The target was an aminomethyltransferase family protein from Pseudomonadota, possibly a single domain of it.

Target sequence: MVARSQYRGTIKRRTVLAHTAQAHAGVEVFHSEDPNQPCGMVVNAAAAPEGGVDCLVQLKLGALDTGSVHVGSPHGPTLAFLPLPYPLPAQTP

Starting nanobody, numbered sequentially along the chain: DVQLQASGGGSVQAGGSLRLSCVASQNVIYPGLLGWYRQVPGSQRERVALIIHEETEYAGSVEGRFTISRDNAKNSIYLQMNNLKPEDSAVYYCRALYYGPYWGQGTQVTVSS

In silico complex, binder last:
Amino acid sequence: MVARSQYRGTIKRRTVLAHTAQAHAGVEVFHSEDPNQPCGMVVNAAAAPEGGVDCLVQLKLGALDTGSVHVGSPHGPTLAFLPLPYPLPAQTP
Amino acid sequence: DVQLQASGGGSVQAGGSLRLSCVASQNVIYPGLLGWYRQVPGSQRERVALIIHEETEYAGSVEGRFTISRDNAKNSIYLQMNNLKPEDSAVYYCRALYYGPYWGQGTQVTVSS
Repeated sequence: MVARSQYRGTIKRRTVLAHTAQAHAGVEVFHSEDPNQPCGMVVNAAAAPEGGVDCLVQLKLGALDTGSVHVGSPHGPTLAFLPLPYPLPAQTP
Repeated sequence: DVQLQASGGGSVQAGGSLRLSCVASQNVIYPGLLGWYRQVPGSQRERVALIIHEETEYAGSVEGRFTISRDNAKNSIYLQMNNLKPEDSAVYYCRALYYGPYWGQGTQVTVSS
């Protein structure tokens, strides 16, 4: 039997902070170069003070490569990835 | 506007080493989404190494040979490349994904047999 779609290796996922026009928890996200299946999901979202939504998004690692990530459908609003709100010093606890 | 300037490329024999540097015009290097990608003509850019917050990720083809690091005080990220192979020949691009993707201009690495 040729290799199954289920590899021994796990598809790696990462959670990142992003800004977008509209999003809510549970909405799937889609990569421009693989539009027929989701590449991740919004984990949490909050209204941004300057408009739109800031959200935590769990993505397949490959979705961070070239191309764009869209909320809700391949044609939805794009994610703009954000840094942490502050530089965090090393924390002992 | 963030500008990324990559440097340190060059020609080297197989088995050799190079160290790439990427300097940012602003403080976008602290913990977050930073990386190195490479491209050969006719192909898409491929991921070589990423820093995602406090974690690092490497392409399987370079793991154990390449090391990504950063120096927040110098607004810089680095790629130490050891035991280079001809298939590592490419233009190497640094990238910051904060608030839209920023790319460096690229630096050529050429590895001879």

Every structure and outcome here was computed rather than measured, so all statements about binding are predictions.

## Positions 56 and 57

The first design made two replacements in the binder's CDR2 loop, threonine 56 to isoleucine and glutamate 57 to aspartate, and computed binding went up. Neither side chain at 56 touched the target steadily. Glu57 had formed salt bridges with the target's Lys12 and Arg14, while the shorter Asp57 kept the Lys12 bridge and still rested against Leu61. Binder Pro31 also gained contact with target Pro83. Neither replacement could be credited alone, and both entered the running best.

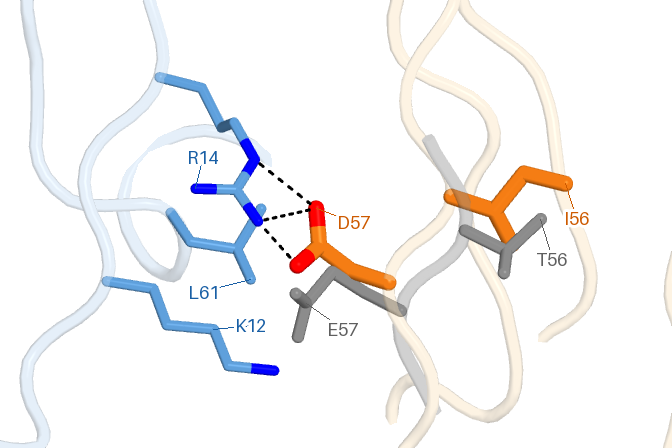
Glutamate 57 to aspartate and threonine 56 to isoleucine, with old side chains in gray, new ones in orange, and target Lys12, Arg14 and Leu61 in blue. These views use one predicted model apiece and draw its polar contacts as dashes; the text follows the consensus of the predictions, so the two can differ.

## Tyrosine at 53

Changing histidine 53 to tyrosine, also in CDR2, made the binder more likely to bind, by the model. Histidine had touched only the target's Leu84. Tyrosine added Val16 and Pro83 and hydrogen-bonded to the backbone of Leu17 and Leu82. Its ring apparently suited the nonpolar surface while carrying a hydroxyl far enough to reach the main chain. This became the running best.

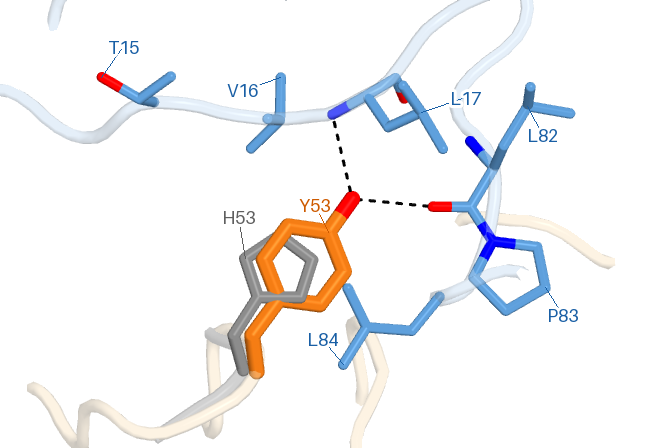
Histidine 53 to tyrosine near target Val16, Leu17 and Leu82 to Leu84, with the old binder laid onto the new pose.

## Serine at 53

With tyrosine 53 changed to serine, the design came out behind in the prediction. Serine only grazed the target's Leu84, and the binder shifted position. It too has a hydroxyl, but was probably too short to reproduce tyrosine's packing and backbone hydrogen bonds. Tyr53 stayed.

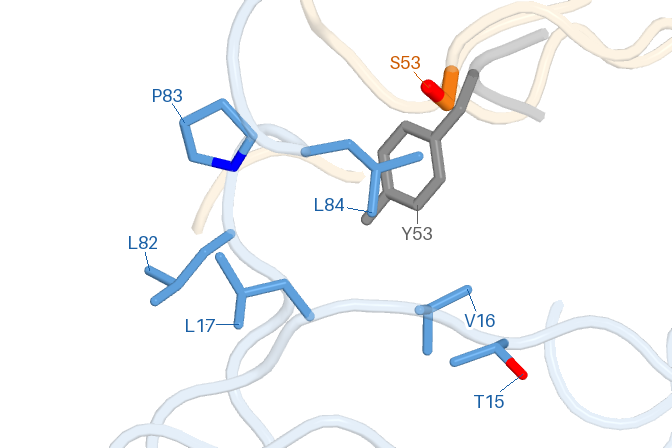
Tyrosine 53 to serine, shown with target Val16, Leu17 and Leu82 to Leu84.

## Asparagine at 55

Replacing glutamate 55 with asparagine in CDR2 left computed binding about level. The salt bridge to the target's Arg14 gave way to simple packing against it, while binder Ile52 and Tyr99 picked up target Leu64 and Leu82, respectively. The charge at 55 therefore seemed dispensable, but the running best kept its glutamate.

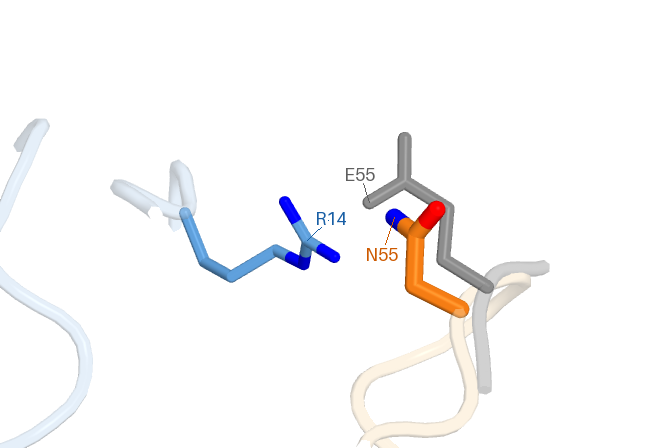
Glutamate 55 to asparagine beside target Arg14.

## Valine at 97

In CDR3, leucine 97 to valine produced a near tie in the prediction. Leucine had leaned on the target's Leu64, and valine met Phe81 instead. Trading one hydrophobic neighbor for another plausibly cost little, and the replacement was not carried forward.

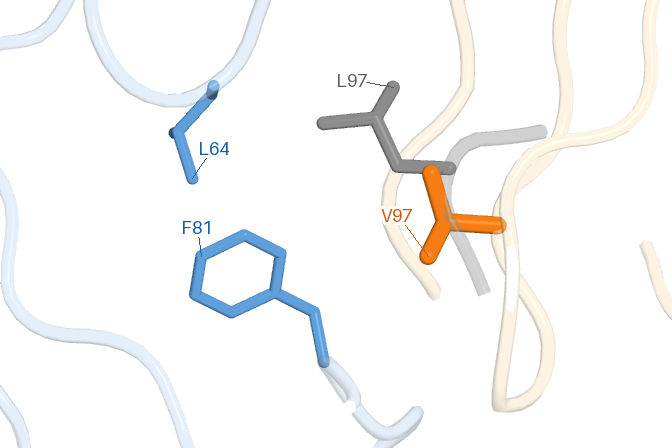
Leucine 97 to valine, with target Leu64 and Phe81.

## Tryptophans at 33 and 55

The next design combined leucine 33 to tryptophan in CDR1 with glutamate 55 to tryptophan, and computed binding fell sharply. Trp33 touched the target's Leu64 in place of Val16, Trp55 lay against Arg14 with no salt bridge, and binder Arg47 lost its packing on target Asp65. Since asparagine had given up the same bridge harmlessly, bulk was the likelier problem, though either ring could have been responsible. Both replacements were dropped.

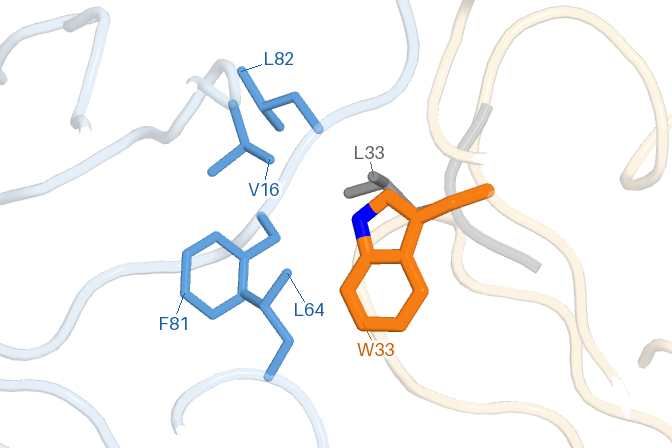
Leucine 33 to tryptophan, with target Val16, Leu64, Phe81 and Leu82.

## Positions 52 and 95

Isoleucine 52 to aspartate in CDR2, together with arginine 95 to isoleucine in CDR3, made the binder far less likely to bind, by the model. Ile52 had packed against the target's Arg14, and Arg95 had hydrogen-bonded to the backbone of Leu64 and Asp65. The variant could not be placed with confidence, so its contacts were unknown. Isoleucine's side chain cannot make those hydrogen bonds, and aspartate put a charge where a hydrophobic group had been. Either might have mattered, and neither was kept.

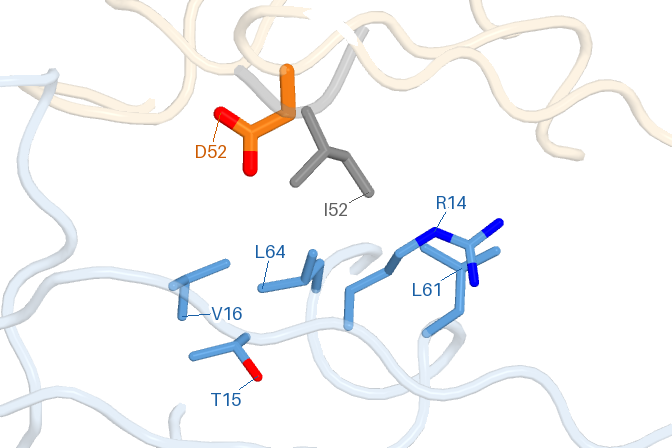
Isoleucine 52 to aspartate, with the variant laid onto the earlier design's pose near target Arg14, Leu61 and Leu64.

## Methionine at 52

Computed binding went down when isoleucine 52 was changed to methionine alone. The longer side chain still met the target's Arg14 and also reached Leu61 and Leu64, so the contacts did not explain the decline. Isoleucine's stiffer, branched shape may have supported the loop better, and it remained in the running best.

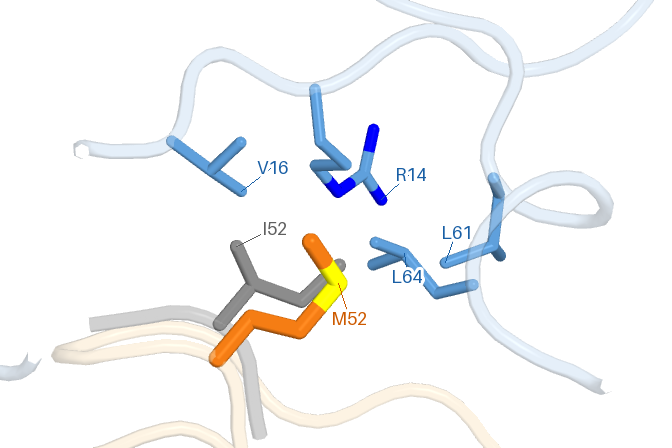
Isoleucine 52 to methionine among target Arg14, Val16, Leu61 and Leu64.

## Tryptophan at 53

Tyrosine 53 to tryptophan finished behind the running best in the prediction. The larger ring lay on the target's Leu84 and Pro85, giving up Val16, Pro83 and the backbone hydrogen bonds. Binder Tyr30 also lost touch with target Pro87. An aromatic ring alone did not appear sufficient here, so tyrosine was retained.

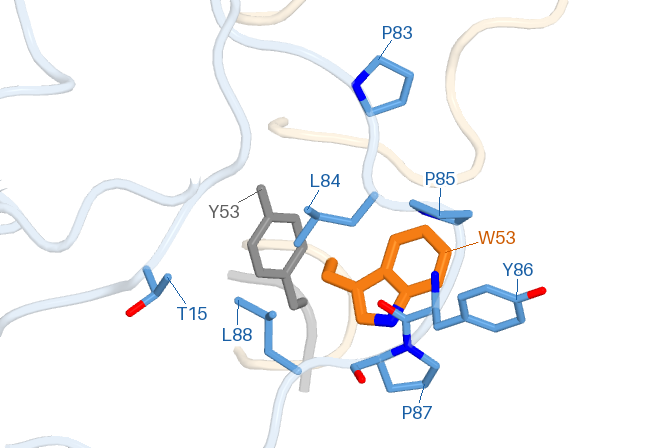
Tyrosine 53 to tryptophan along the target stretch from Pro83 to Leu88.

## Methionine at 30

Swapping tyrosine 30 for methionine in CDR1 made little difference to computed binding. Tyrosine had rested on the target's Tyr86, Pro87 and Leu88, whereas methionine found no steady partner. The binder shifted, and its Tyr99 gained packing on target Leu82 and a backbone hydrogen bond with Phe81, perhaps offsetting the loss. The running best was unchanged.

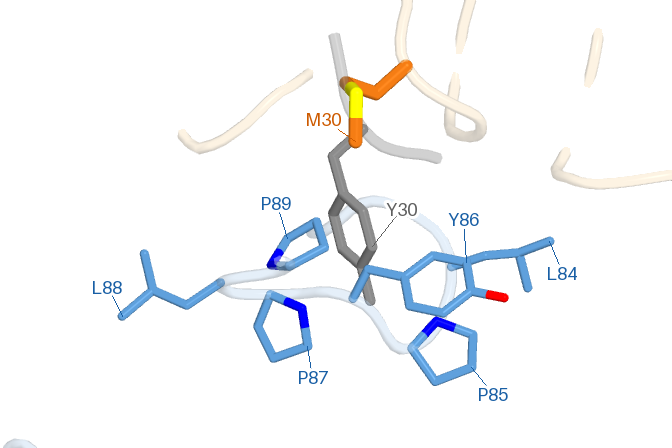
Tyrosine 30 to methionine near target Tyr86, Pro87 and Leu88.

## Methionine at 33

After leucine 33 was changed to methionine, the design was about as likely to bind as the running best, by the model. Methionine kept the target's Val16 and extended to Leu64 and Phe81, although binder Arg47 lost its packing on target Asp65. The site seemed to tolerate a flexible hydrophobic chain without rewarding its extra reach, and the replacement was set aside.

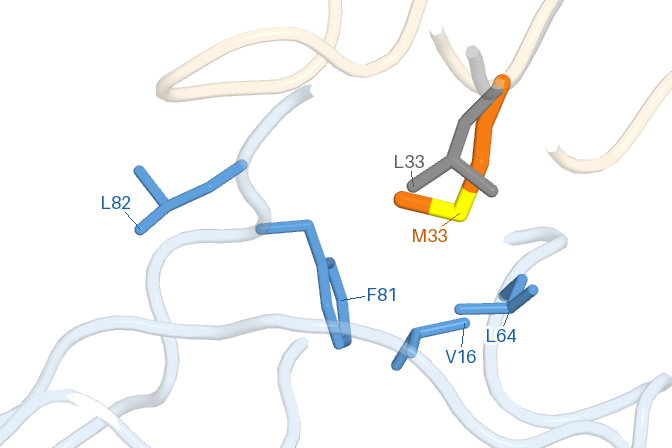
Leucine 33 to methionine, with target Val16, Leu64 and Phe81.

## Isoleucine at 33

Leucine 33 to isoleucine came out ahead in the prediction. Both side chains packed on the target's Val16, and the differences appeared elsewhere: binder Ile52 gained contact with target Leu64, Leu97 with Phe81, and Arg95 with Asp65. Branching closer to the backbone may have helped those residues settle, although similar contacts had appeared in designs with no predicted gain. Ile33 joined the running best.

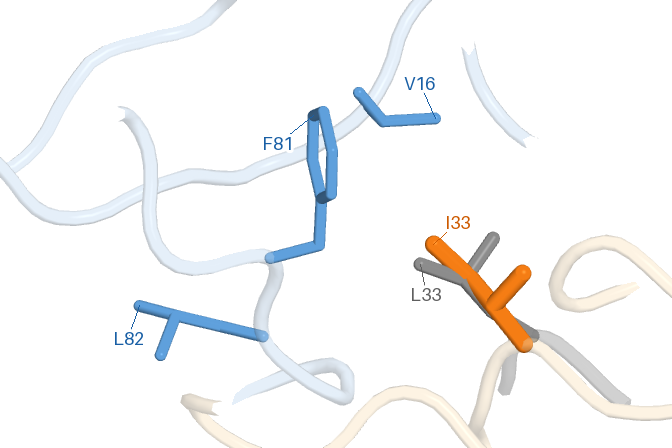
Leucine 33 to isoleucine, with target Val16, Phe81 and Leu82.

## Positions 28 and 31

Two CDR1 replacements, valine 28 to isoleucine and proline 31 to threonine, left computed binding roughly where it was. Position 28 had no lasting target contact in either form. Thr31 lost proline's contact with the target's Leu88 but preserved both the packing and the backbone hydrogen bond with Leu84. A bond between main chains can survive a change of side chain, which may explain the tolerance. Neither replacement was adopted.

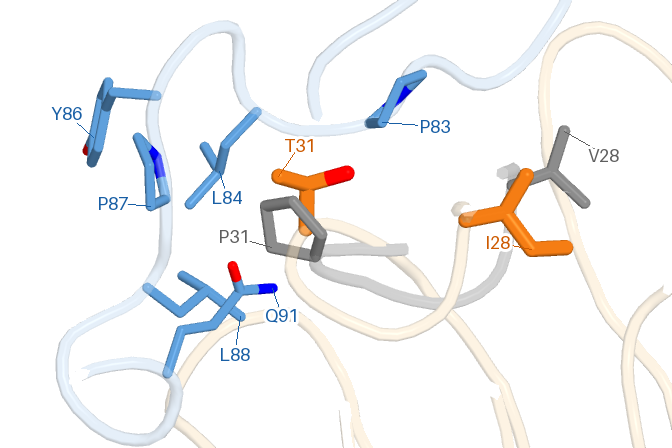
Proline 31 to threonine and valine 28 to isoleucine, with target Pro83, Leu84 and Leu88.

## Alanine at 32

The prediction barely moved for glycine 32 to alanine in CDR1. Both residues only brushed the target's Pro83, and binder Arg95 lost its packing on target Asp65. The added methyl group apparently fitted without finding anything useful to grip, so Gly32 stayed.

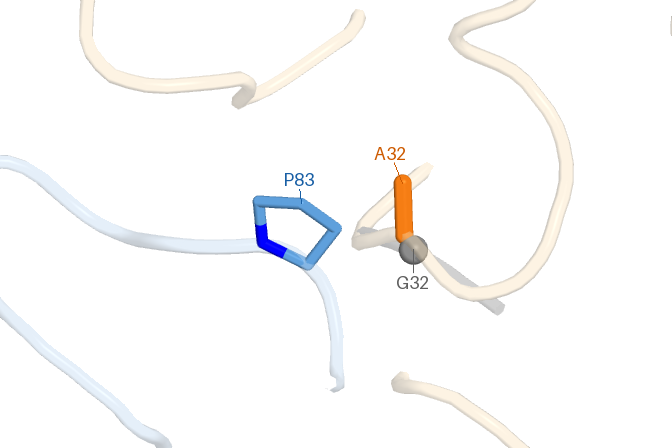
Glycine 32 to alanine next to target Pro83.

## Threonine at 53

Changing tyrosine 53 to threonine put the design far behind in the prediction. Only the contact with the target's Leu84 survived at this position, and binder Pro31 and Arg95 lost their packing on target Leu84 and Asp65, respectively. Like serine, threonine probably held its hydroxyl too close to the binder to reach the target's backbone. The running best kept Tyr53.

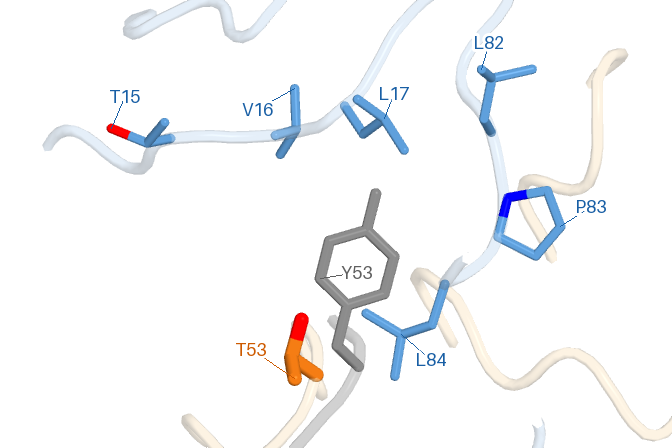
Tyrosine 53 to threonine, with target Val16, Leu17 and Leu82 to Leu84.

## Positions 33 and 98

Pairing isoleucine 33 to serine with tyrosine 98 to phenylalanine in CDR3 made the binder less likely to bind, by the model. Ser33 no longer held the target's Val16, while Phe98 kept Pro83 and added Phe81 and Leu82. Binder Pro31 also lost its backbone hydrogen bond to target Leu84. Removing hydrophobic packing at 33 was a plausible cause, but the replacements were not tested separately. Both were discarded.

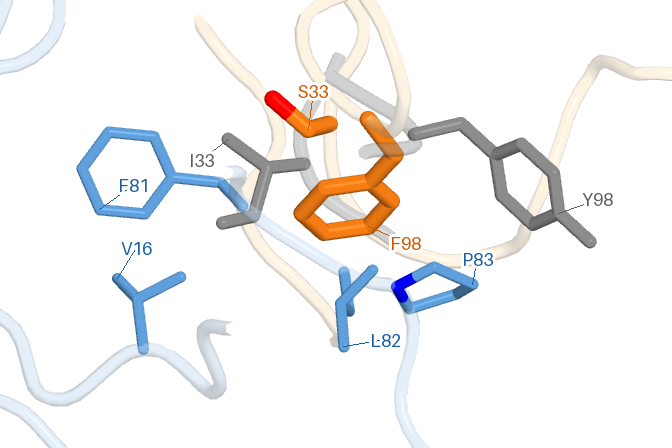
Tyrosine 98 to phenylalanine and isoleucine 33 to serine, with target Val16 and Phe81 to Pro83.

## What this target wants

The overall best design carried Ile33, Tyr53, Ile56 and Asp57. It came out far ahead of the starting nanobody in the prediction, with a moderately confident modelled interface.

Final sequence: DVQLQASGGGSVQAGGSLRLSCVASQNVIYPGILGWYRQVPGSQRERVALIIYEEIDYAGSVEGRFTISRDNAKNSIYLQMNNLKPEDSAVYYCRALYYGPYWGQGTQVTVSS

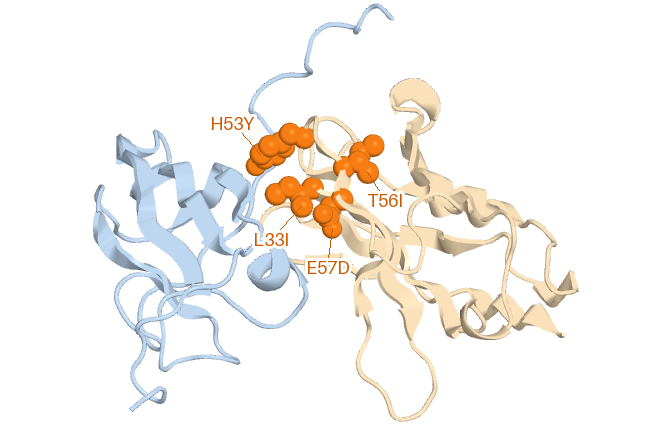
The whole final complex, with the target in pale blue, the binder in pale orange and side chains that differ from the start as orange spheres.

The predictions most clearly favored tyrosine at binder position 53, where it packed on target Val16, Pro83 and Leu84 while hydrogen-bonding to the backbone. Histidine, serine, threonine and tryptophan all fell short. They also favored branched hydrophobic side chains on the patch formed by target Val16, Leu64 and Phe81: isoleucine at 33 and 52, and leucine or valine at 97. Binder Pro31 and Tyr99 added main-chain hydrogen bonds to target Leu84 and Phe81.

Charged partners completed the modelled interface. Binder Asp57 bridged both Lys12 and Arg14 of the target in the final model, while position 55 accepted glutamate or asparagine. Binder Tyr37, Arg47 and Arg95 surrounded target Asp65, though none was tested alone. Positions 28 and 30 to 32 tolerated the replacements tried.

The predictions argued against giving up Tyr53 or putting methionine at 52. They also disfavored tryptophans at 33 and 55, Asp52 with Ile95, and Ser33 with Phe98, each known only as a pair. Above all, they favored side chains of the right shape and reach, since touching more of the target did not reliably raise computed binding.